# Side-chain requirements for a nanobody against a Microscilla Tobe domain protein

An exposed set of β-strands poses a mixed chemical problem: small nonpolar side chains lie among charged ones, and a binder must cover the former without leaving the latter buried and unpaired. The site examined here, on a Tobe domain protein from Microscilla, was such a surface, and the binder was a 121-residue nanobody (VHH).

Target sequence: MNQLTGNITSINSQAHLSLVQVLVAQHTLQVLLIDTPQTAEYLQTGQNIELLFKETEVLLALAPLSGNISVPNQLPCTVQAIVEDTLLSKVSLDFAGYRITSVVTTPALQQMQLALGQQVVAMVKANEIMLAS

Starting design: QVQLVESGGGLVQAGGSLRLSCAASGFTFSVWRMEWYRQAPGKEREGFAAISSDGHGTRYADSVKGRFTISRDNAKNTVYLQMNSLKPEDTAVYYCNVERMKSIYEDVDYWGQGTQVTVSA

Computed backbone of the complex, before any changes:
């Protein structure tokens, strides 16, 4: 489970959904929740919050990103380490002093031909991020 | 073999300054984020400062923000901690840390032996 710490900077709600912007370091992340300020006390502008997302939900692309992609969270990272197993591989990333881990299939990772110290873009969908107070 | 060696601790009066160093070896230091932790008497070890591999991203716990500065020199494989405006509550053993992957299922923390900082009133 990846964990970042940030500050809620905006909340736009409609029906039972909220689109939340969270500032983490100097990057704004989007989080889509089935929750609203009326149903969740933590959901307030200015609130310090933890962002949680699964390692298997982190996509990797070589930097710079060379296409329009509907994933709003695009985090510039440096590759710290790679561990390959038979079916799955794990990549350790540095995002502005945070550790992010991505778990991908070994064939998919091998096609990328990543090197240590390489610049990549880590991507996570807005609906795959959870908030915790 | 990963090794981290902290130095620069000592006794200092409240309001004083110290600069800690952590010499690193046994891994590709220049691509790794680094952290400083501390353990006060009777308390759990806590992380309070982190630095990105290129040195441009820094993070601080609220208790040290504005007083402590983390930095690094990748040519010397060394991470630094400048501590200013020290308070008695900063008294602790200070450790540098790197968390590395052991397998796809498991990570391992590497620690130095620590350096004692004592802040007298």
């Amino acid at each position: 489970m990846n964990q970042l710490t940030g500050n809620i900077t905006s909340i736009n709600s409609q029906a039972h959904l909220s689109l939340v912007q969270v500032l983490v370091a100097q990057h704004t992340l989007q989080v889509l929740l089935i929750d609203t300020p009326q149903t969740a006390e933590y959901l307030q502008t200015g609130q310090n919050i933890e962002l949680l997302f699964k390692e298997t939900e982190v996509l990797l692309a070589l930097a710079p990103l060379s296409g329009n992609i509907s994933v709003p969270n695009q985090l510039p990272c440096t590759v710290q380490a790679i561990v390959e197993d038979t079916l799955l591989s794990k990549v350790s990333l540095d995002f502005a002093g945070y550790r992010i881990t991505s778990v991908v299939t070994t064939p998919a990772l091998q096609q990328m031909q990543l090197a240590l110290g390489q610049q990549v873009v880590a991507m996570v969908k807005a609906n795959e991020i959870m908030l915790a107070s | 073999q990963v090794q981290l060696v902290e130095s620069g601790g000592g006794l200092v009066q409240a309001g004083g300054s110290l600069r800690l160093s952590c010499a690193a070896s046994g891994f590709t230091f220049s691509v790794w984020r680094m952290e400083w932790y501390r353990q006060a008497p009777g308390k759990e070890r806590e992380g309070f400062a982190a630095i990105s591999s290129d040195g441009h991203g820094t993070r601080y716990a609220d208790s040290v923000k504005g007083r402590f500065t983390i930095s690094r020199d990748n040519a010397k494989n060394t991470v630094y901690l400048q501590m200013n405006s020290l308070k008695p509550e900063d008294t602790a053993v200070y450790y540098c840390n790197v968390e590395r992957m052991k397998s796809i299922y498991e990570d391992v923390d590497y620690w130095g032996q620590g350096t004692q900082v004592t802040v007298s009133a």

Binding was never measured, and all structures and outcomes were computed predictions. Residues were numbered sequentially along each chain, not by an antibody scheme.

In the starting design, CDR1 lay against target Gln80, Ala81 and Gly97 to Arg99, while CDR2 met target Asp94, Ala96 and Tyr98. CDR3 covered the region around target Val83 and Lys90 and formed salt bridges to target Lys90 and Arg99.

## CDR3 beside target Lys90

I104F was expected to improve binding over the starting design and became the running best. Binder Ile104 had rested against target Val83, Asp85, Ser89 and Lys90. Phenylalanine exchanged the Val83 contact for one with target Leu88 and added a backbone hydrogen bond to target Lys90. The broad ring plausibly covered the leucine and the aliphatic stem of the lysine more effectively. The gain came despite losses elsewhere: the hydrogen bond from binder Arg59 to target Tyr98, the packing of binder Glu99 against target Arg99, and the salt bridge from binder Asp107 to target Lys90.

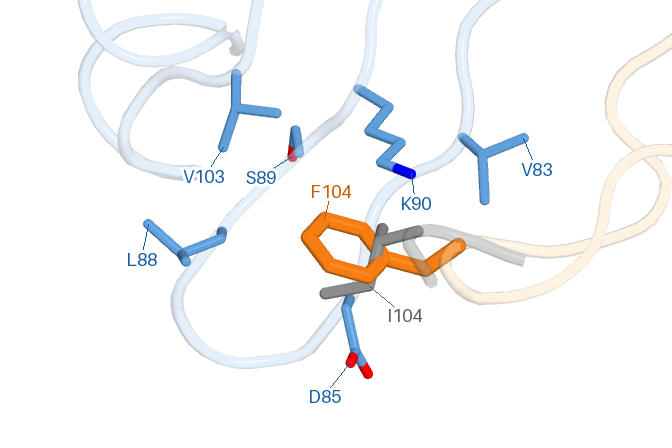
The I104F substitution, with the old side chain in gray, the new one in orange, and target residues including Asp85, Leu88 and Lys90 in blue. Dashes in these pictures mark polar contacts in a single prediction; the discussion ignores those that don't recur across predictions.

Predicted binding after F104N/Y105F deteriorated sharply, and the variant was not kept. It could not be placed reliably on the target, so its contacts were unknown. Asparagine removed the ring beside target Leu88, while phenylalanine lacked the hydroxyl that probably let binder Tyr105 hydrogen-bond to target Asp85. Either loss could have contributed.

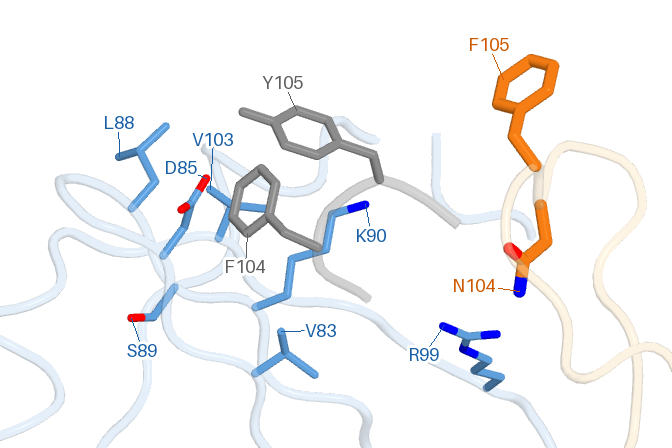
F104N/Y105F laid onto the earlier design's pose, near target Asp85, Leu88 and Lys90.

## CDR2, CDR1 and accompanying CDR3 positions

The prediction for S53Q/S103A was much weaker binding, with no dependable binding mode. Binder Ser53 had hydrogen-bonded to target Asp94 through both backbone and side chain, whereas binder Ser103 only grazed target Val83. The longer glutamine may have spoiled the short-range polar geometry, but an effect of alanine on CDR3 could not be excluded.

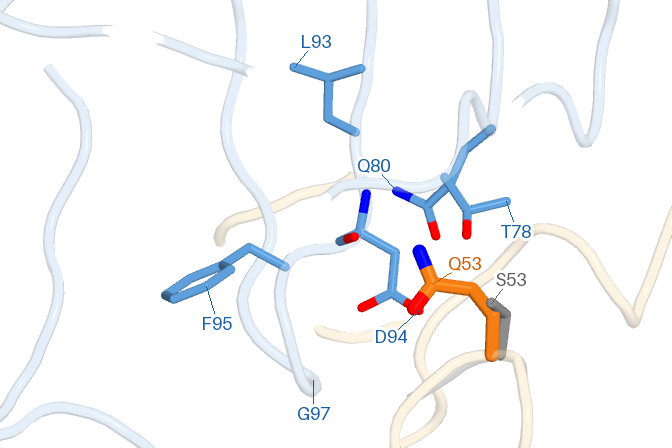
S53Q laid onto the earlier design's pose, near target Thr78, Gln80 and Asp94.

The net result of I51F/F104L was far poorer predicted binding, and the complex was left undefined. Binder Ile51 had made only marginal contact with target Gly97, so a ring there may have disturbed the nanobody's own packing. Leucine at binder position 104 also gave up the flat aromatic face that had met target Leu88 and Lys90.

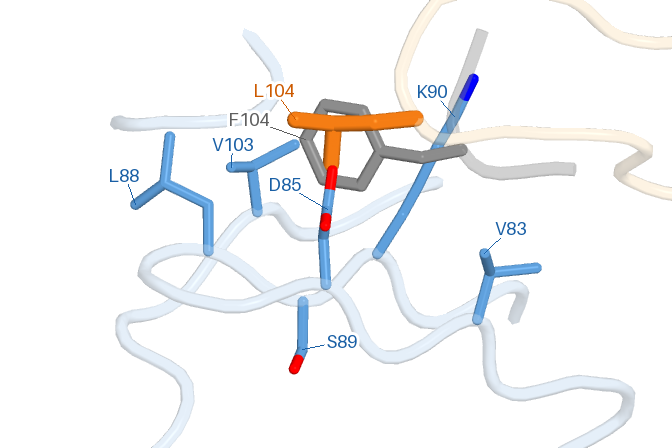
F104L beside target Asp85, Leu88, Ser89 and Lys90.

On evaluation, the T28V variant was predicted to bind about as strongly as the running best, and it was not adopted. Neither threonine nor the similarly sized valine at this CDR1 position made lasting contact with the target, so the hydroxyl apparently had no interfacial role.

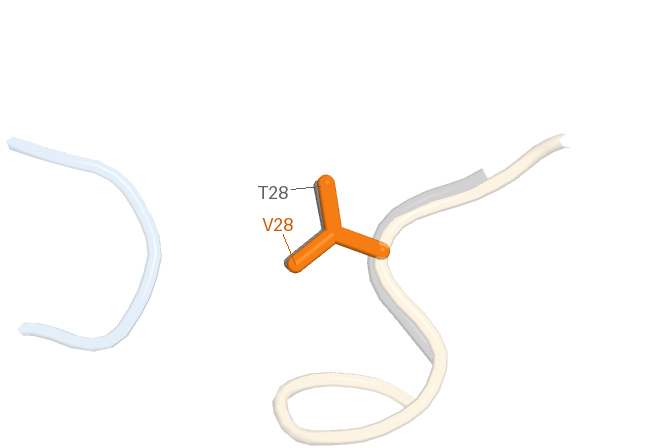
T28V, with no target residue close enough to be drawn.

A50V/S53H was expected to improve binding, and both substitutions joined I104F in the running best. Binder Ala50 had scarcely reached target Gly97, whereas valine packed against it, plausibly filling space left by glycine's lack of a side chain. Binder His53 preserved serine's hydrogen bonds to target Asp94, added one to target Thr78 and lay against both, as suits a ring that can donate and accept hydrogen bonds. Binder Arg33 lost its packing against target Tyr98. The gain could not be assigned to either substitution alone.

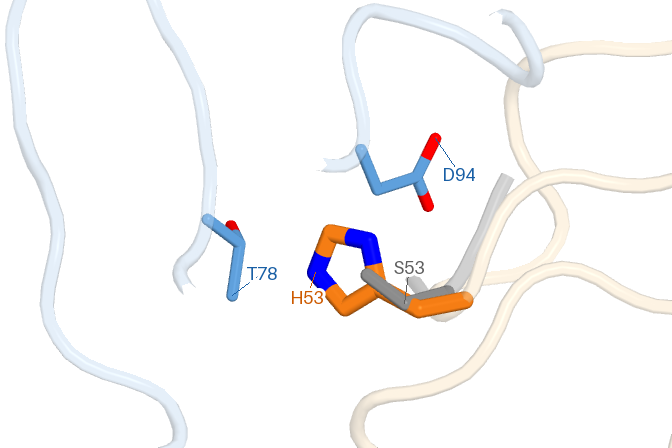
S53H beside target Thr78 and Asp94.

Modelled binding after T28I/V31G/S52K/Y105R deteriorated greatly, and no credible complex emerged. In the running best, binder Thr28 brushed target Leu116, binder Val31 and Ser52 lay against target Gly117 and Ala96 respectively, and binder Tyr105 hydrogen-bonded to target Asp85. Glycine removed a packing side chain, and lysine may have been too long for the serine's place. Arginine could in principle have paired with the aspartate, but it did not rescue the combination.

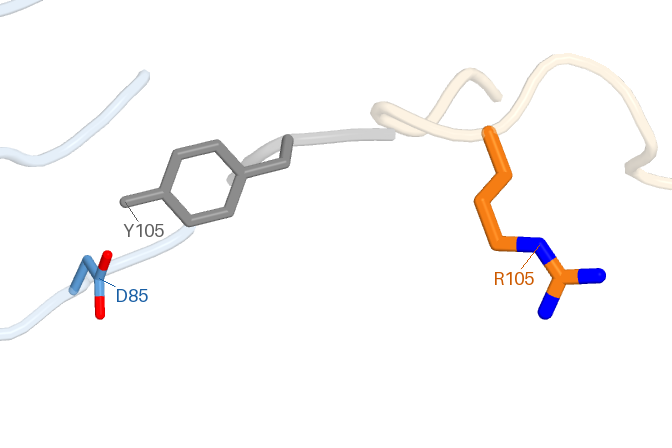
Y105R laid onto the earlier design's pose, beside target Asp85.

## CDR3 across target Val83 and Arg99

The prediction for E99L/M101L/K102E/Y105D was stronger binding, and all four substitutions entered the running best. Binder Glu99 had formed a salt bridge with target Arg99. Leucine packed against that arginine instead, while binder Asp107 still supplied a countercharge. Binder Leu101 retained methionine's contacts with target Val83, Lys90 and Ser92 but not those with Ala81 and Ile82. Binder Glu102 just reached target Val83, where lysine had made no stable contact, and binder Asp105 lost tyrosine's hydrogen bond to target Asp85.

In CDR1, hydrogen bonding to target Gln80 shifted from binder Trp32 and Arg33 to the backbone of binder Val31. These contacts did not readily explain the gain. Avoiding partial burial of a glutamate may have helped, but no substitution was tested alone.

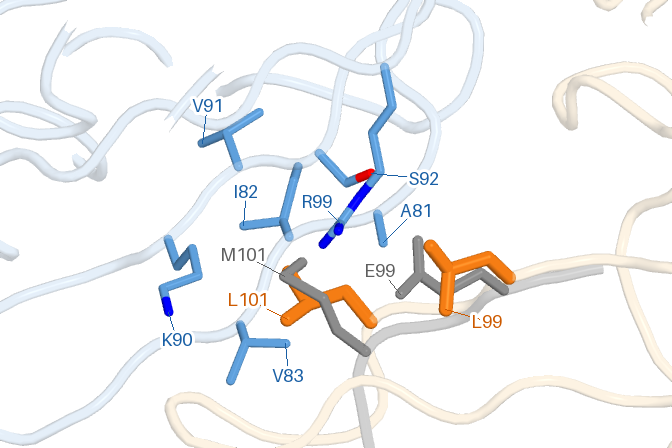
E99L/M101L near target Val83, Lys90, Ser92 and Arg99.

On balance, H53S/L101M left predicted binding essentially unaffected, and the running best was retained. Binder Ser53 gave up target Thr78 but kept the hydrogen bonds to target Asp94, while binder Met101 extended its packing to target Ala81, Ile82 and Val91. Either the two reversions offset each other or neither mattered much.

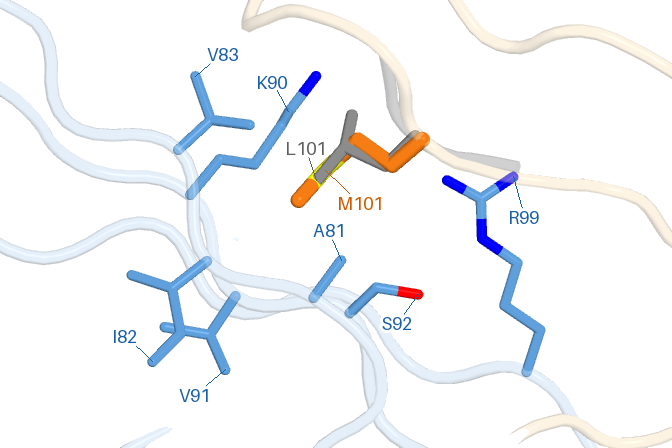
L101M among target Ala81, Ile82, Val83, Lys90, Val91 and Ser92.

When evaluated, S52K/L99V/S103G/F104I was predicted to bind far more weakly than the running best and had no well-defined orientation. It altered the binder residues facing target Ala96, Arg99 and Val83 and removed the ring of binder Phe104, which by then also touched target Val103. Isoleucine had supported a defined complex in the starting design, so crowding by lysine or loosening of CDR3 by glycine may have contributed.

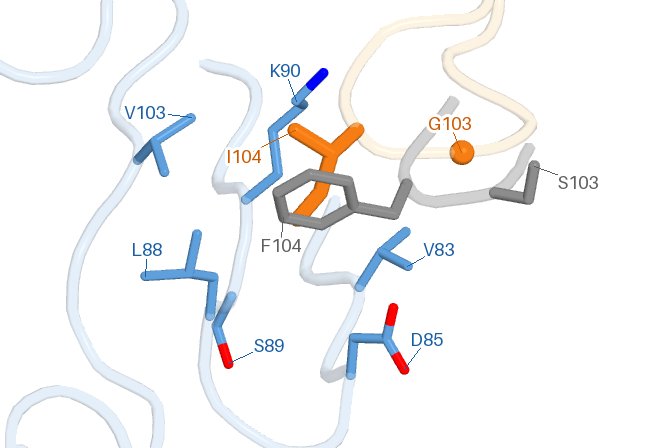
S103G/F104I laid onto the earlier design's pose, near target Val83, Leu88, Lys90 and Val103.

L99M/F104V was expected to weaken binding and was not carried forward. Binder Met99 lay against target Arg99 as leucine had. Binder Val104 kept target Asp85 and Lys90, including the backbone hydrogen bond, but no longer reached target Leu88, Ser89 or Val103. Hydrogen bonding to target Gln80 returned from binder Val31 to binder Trp32 and Arg33. The reduced coverage by valine seemed the likeliest cause, although it was not isolated.

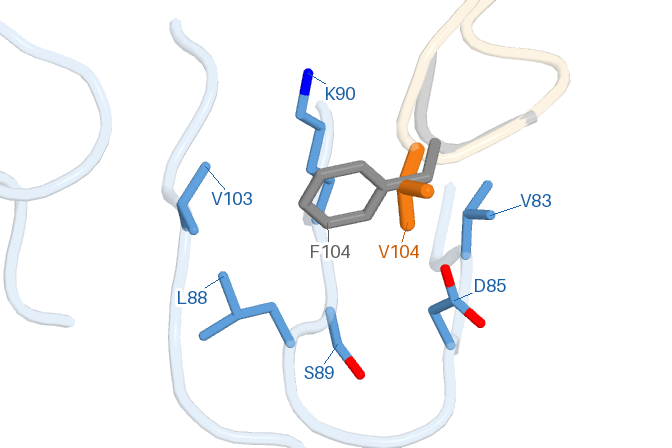
F104V with target Asp85, Leu88, Ser89, Lys90 and Val103.

## Contacts at target Gln80, Gly97 and Gly117

Computed binding after V31Q/V50Y deteriorated severely, with no trustworthy placement of the nanobody. Binder Val31 had sat against target Gln80 and Gly117, with a backbone hydrogen bond to the former, and binder Val50 against target Gly97. Packing against glycine brings a side chain close to the target backbone, so glutamine and especially tyrosine may have lacked room.

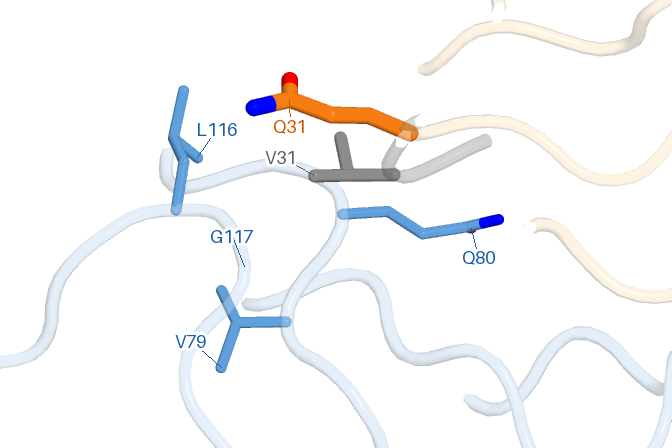
V31Q near target Val79, Gln80, Leu116 and Gly117.

## The CDR3 tip

The prediction for S103F was much weaker binding, without a reliable complex. Here a single substitution was responsible, yet the slight contact between binder Ser103 and target Val83 did not account for so large an effect. Serine may instead have supported a loop shape that presented neighboring Phe104 to the target.

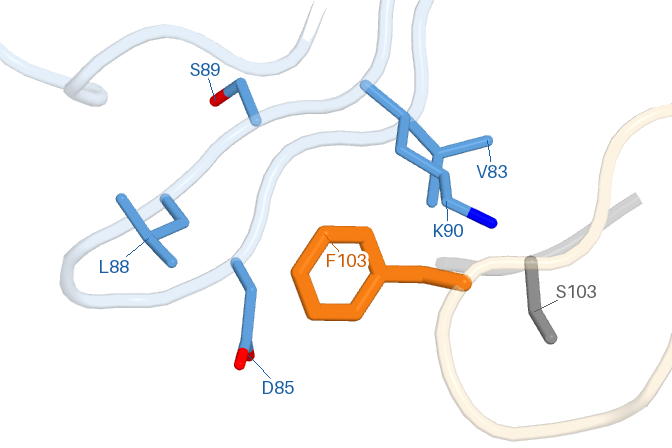
S103F near target Val83, Asp85 and Lys90.

Overall, V31R/S103V/F104L/D107Q gave far poorer predicted binding and no interpretable interface. Glutamine removed the charge with which binder Asp107 had paired with target Arg99, and arginine replaced the compact valine beside target Gln80 and Gly117. The binder also lost both Ser103 and the Phe104 ring over target Leu88, so the individual effects could not be separated.

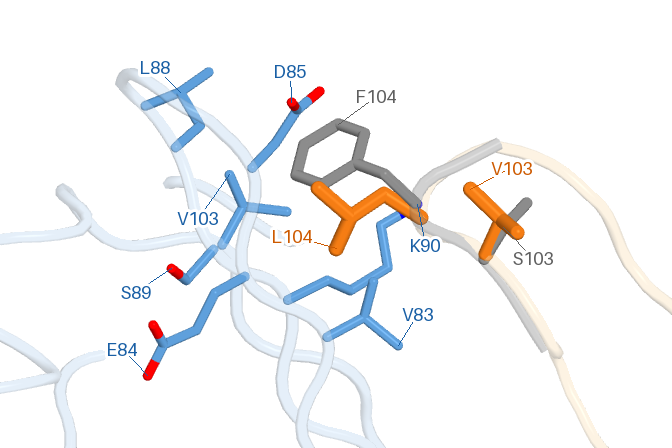
S103V/F104L laid onto the earlier design's pose, near target Val83, Asp85, Leu88 and Lys90.

Evaluation of S103Q/F104D indicated much weaker predicted binding than that of the running best. Binder Gln103 gained a hydrogen bond to the backbone of target Ile82, and binder Asp105 gained a salt bridge with target Lys90. Binder Asp104, however, kept none of phenylalanine's contacts. A carboxylate was probably ill suited to a patch bearing target Leu88, Val103 and the like-charged Asp85, and the new polar contacts did not compensate.

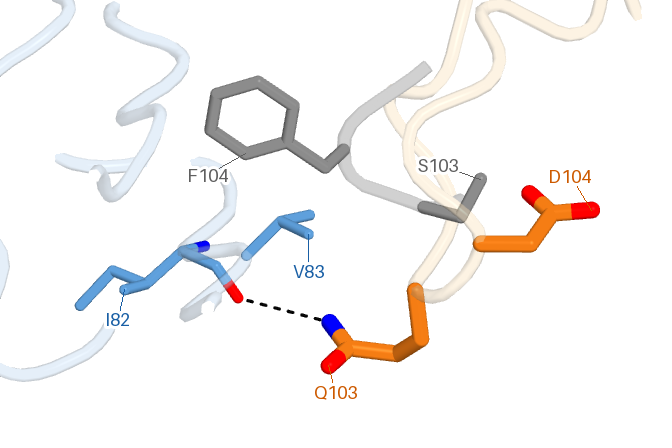
S103Q/F104D with the old binder laid onto the new pose, beside target Ile82 and Val83.

## The interface as a whole

The best design overall carried A50V/S53H/E99L/M101L/K102E/I104F/Y105D. It was predicted to bind far better than the starting design, and its interface was modelled with confidence.

Final design: QVQLVESGGGLVQAGGSLRLSCAASGFTFSVWRMEWYRQAPGKEREGFAVISHDGHGTRYADSVKGRFTISRDNAKNTVYLQMNSLKPEDTAVYYCNVLRLESFDEDVDYWGQGTQVTVSA

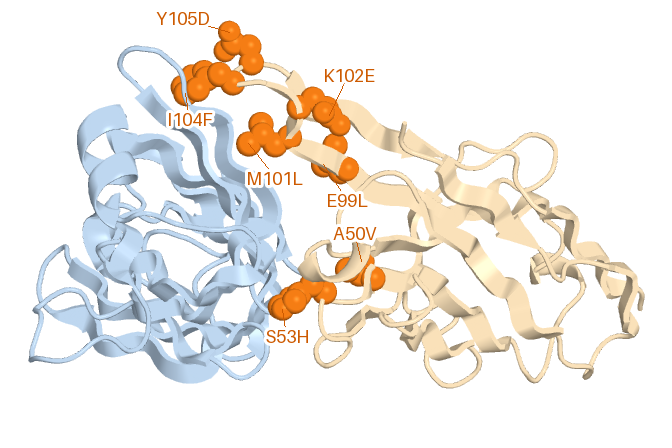
The whole final complex, with the target in pale blue, the binder in pale orange and side chains that differ from the start as orange spheres.

The predictions most clearly favored phenylalanine at binder position 104, covering target Asp85, Leu88, Ser89, Lys90 and Val103, with serine retained before it. Elsewhere in CDR3, they favored leucine or methionine at position 101 over target Val83 and Ser92, and a nonpolar Leu99 together with an acidic Asp107 against target Arg99. In CDR2, the favored design had compact Val50 and Ser52 against target Gly97 and Ala96, and a hydrogen-bonding residue at position 53 for target Asp94, a role that histidine or serine could fill. Binder Val31 and Trp32 covered target Gln80, while binder Arg33 and Arg59 hydrogen-bonded to the backbone of target Gly97, although the tryptophan and both arginines were never varied.

The predictions disfavored phenylalanine at binder position 103 and every variant that replaced Ser103 or Phe104. Variants that replaced binder Val31 or put large side chains at positions 50 to 52 also fared poorly, though these substitutions always came with others. On this evidence, the site favored close nonpolar packing supported by polar partners for target Asp94 and Arg99, and did not reward new polar contacts made at the expense of the aromatic ring.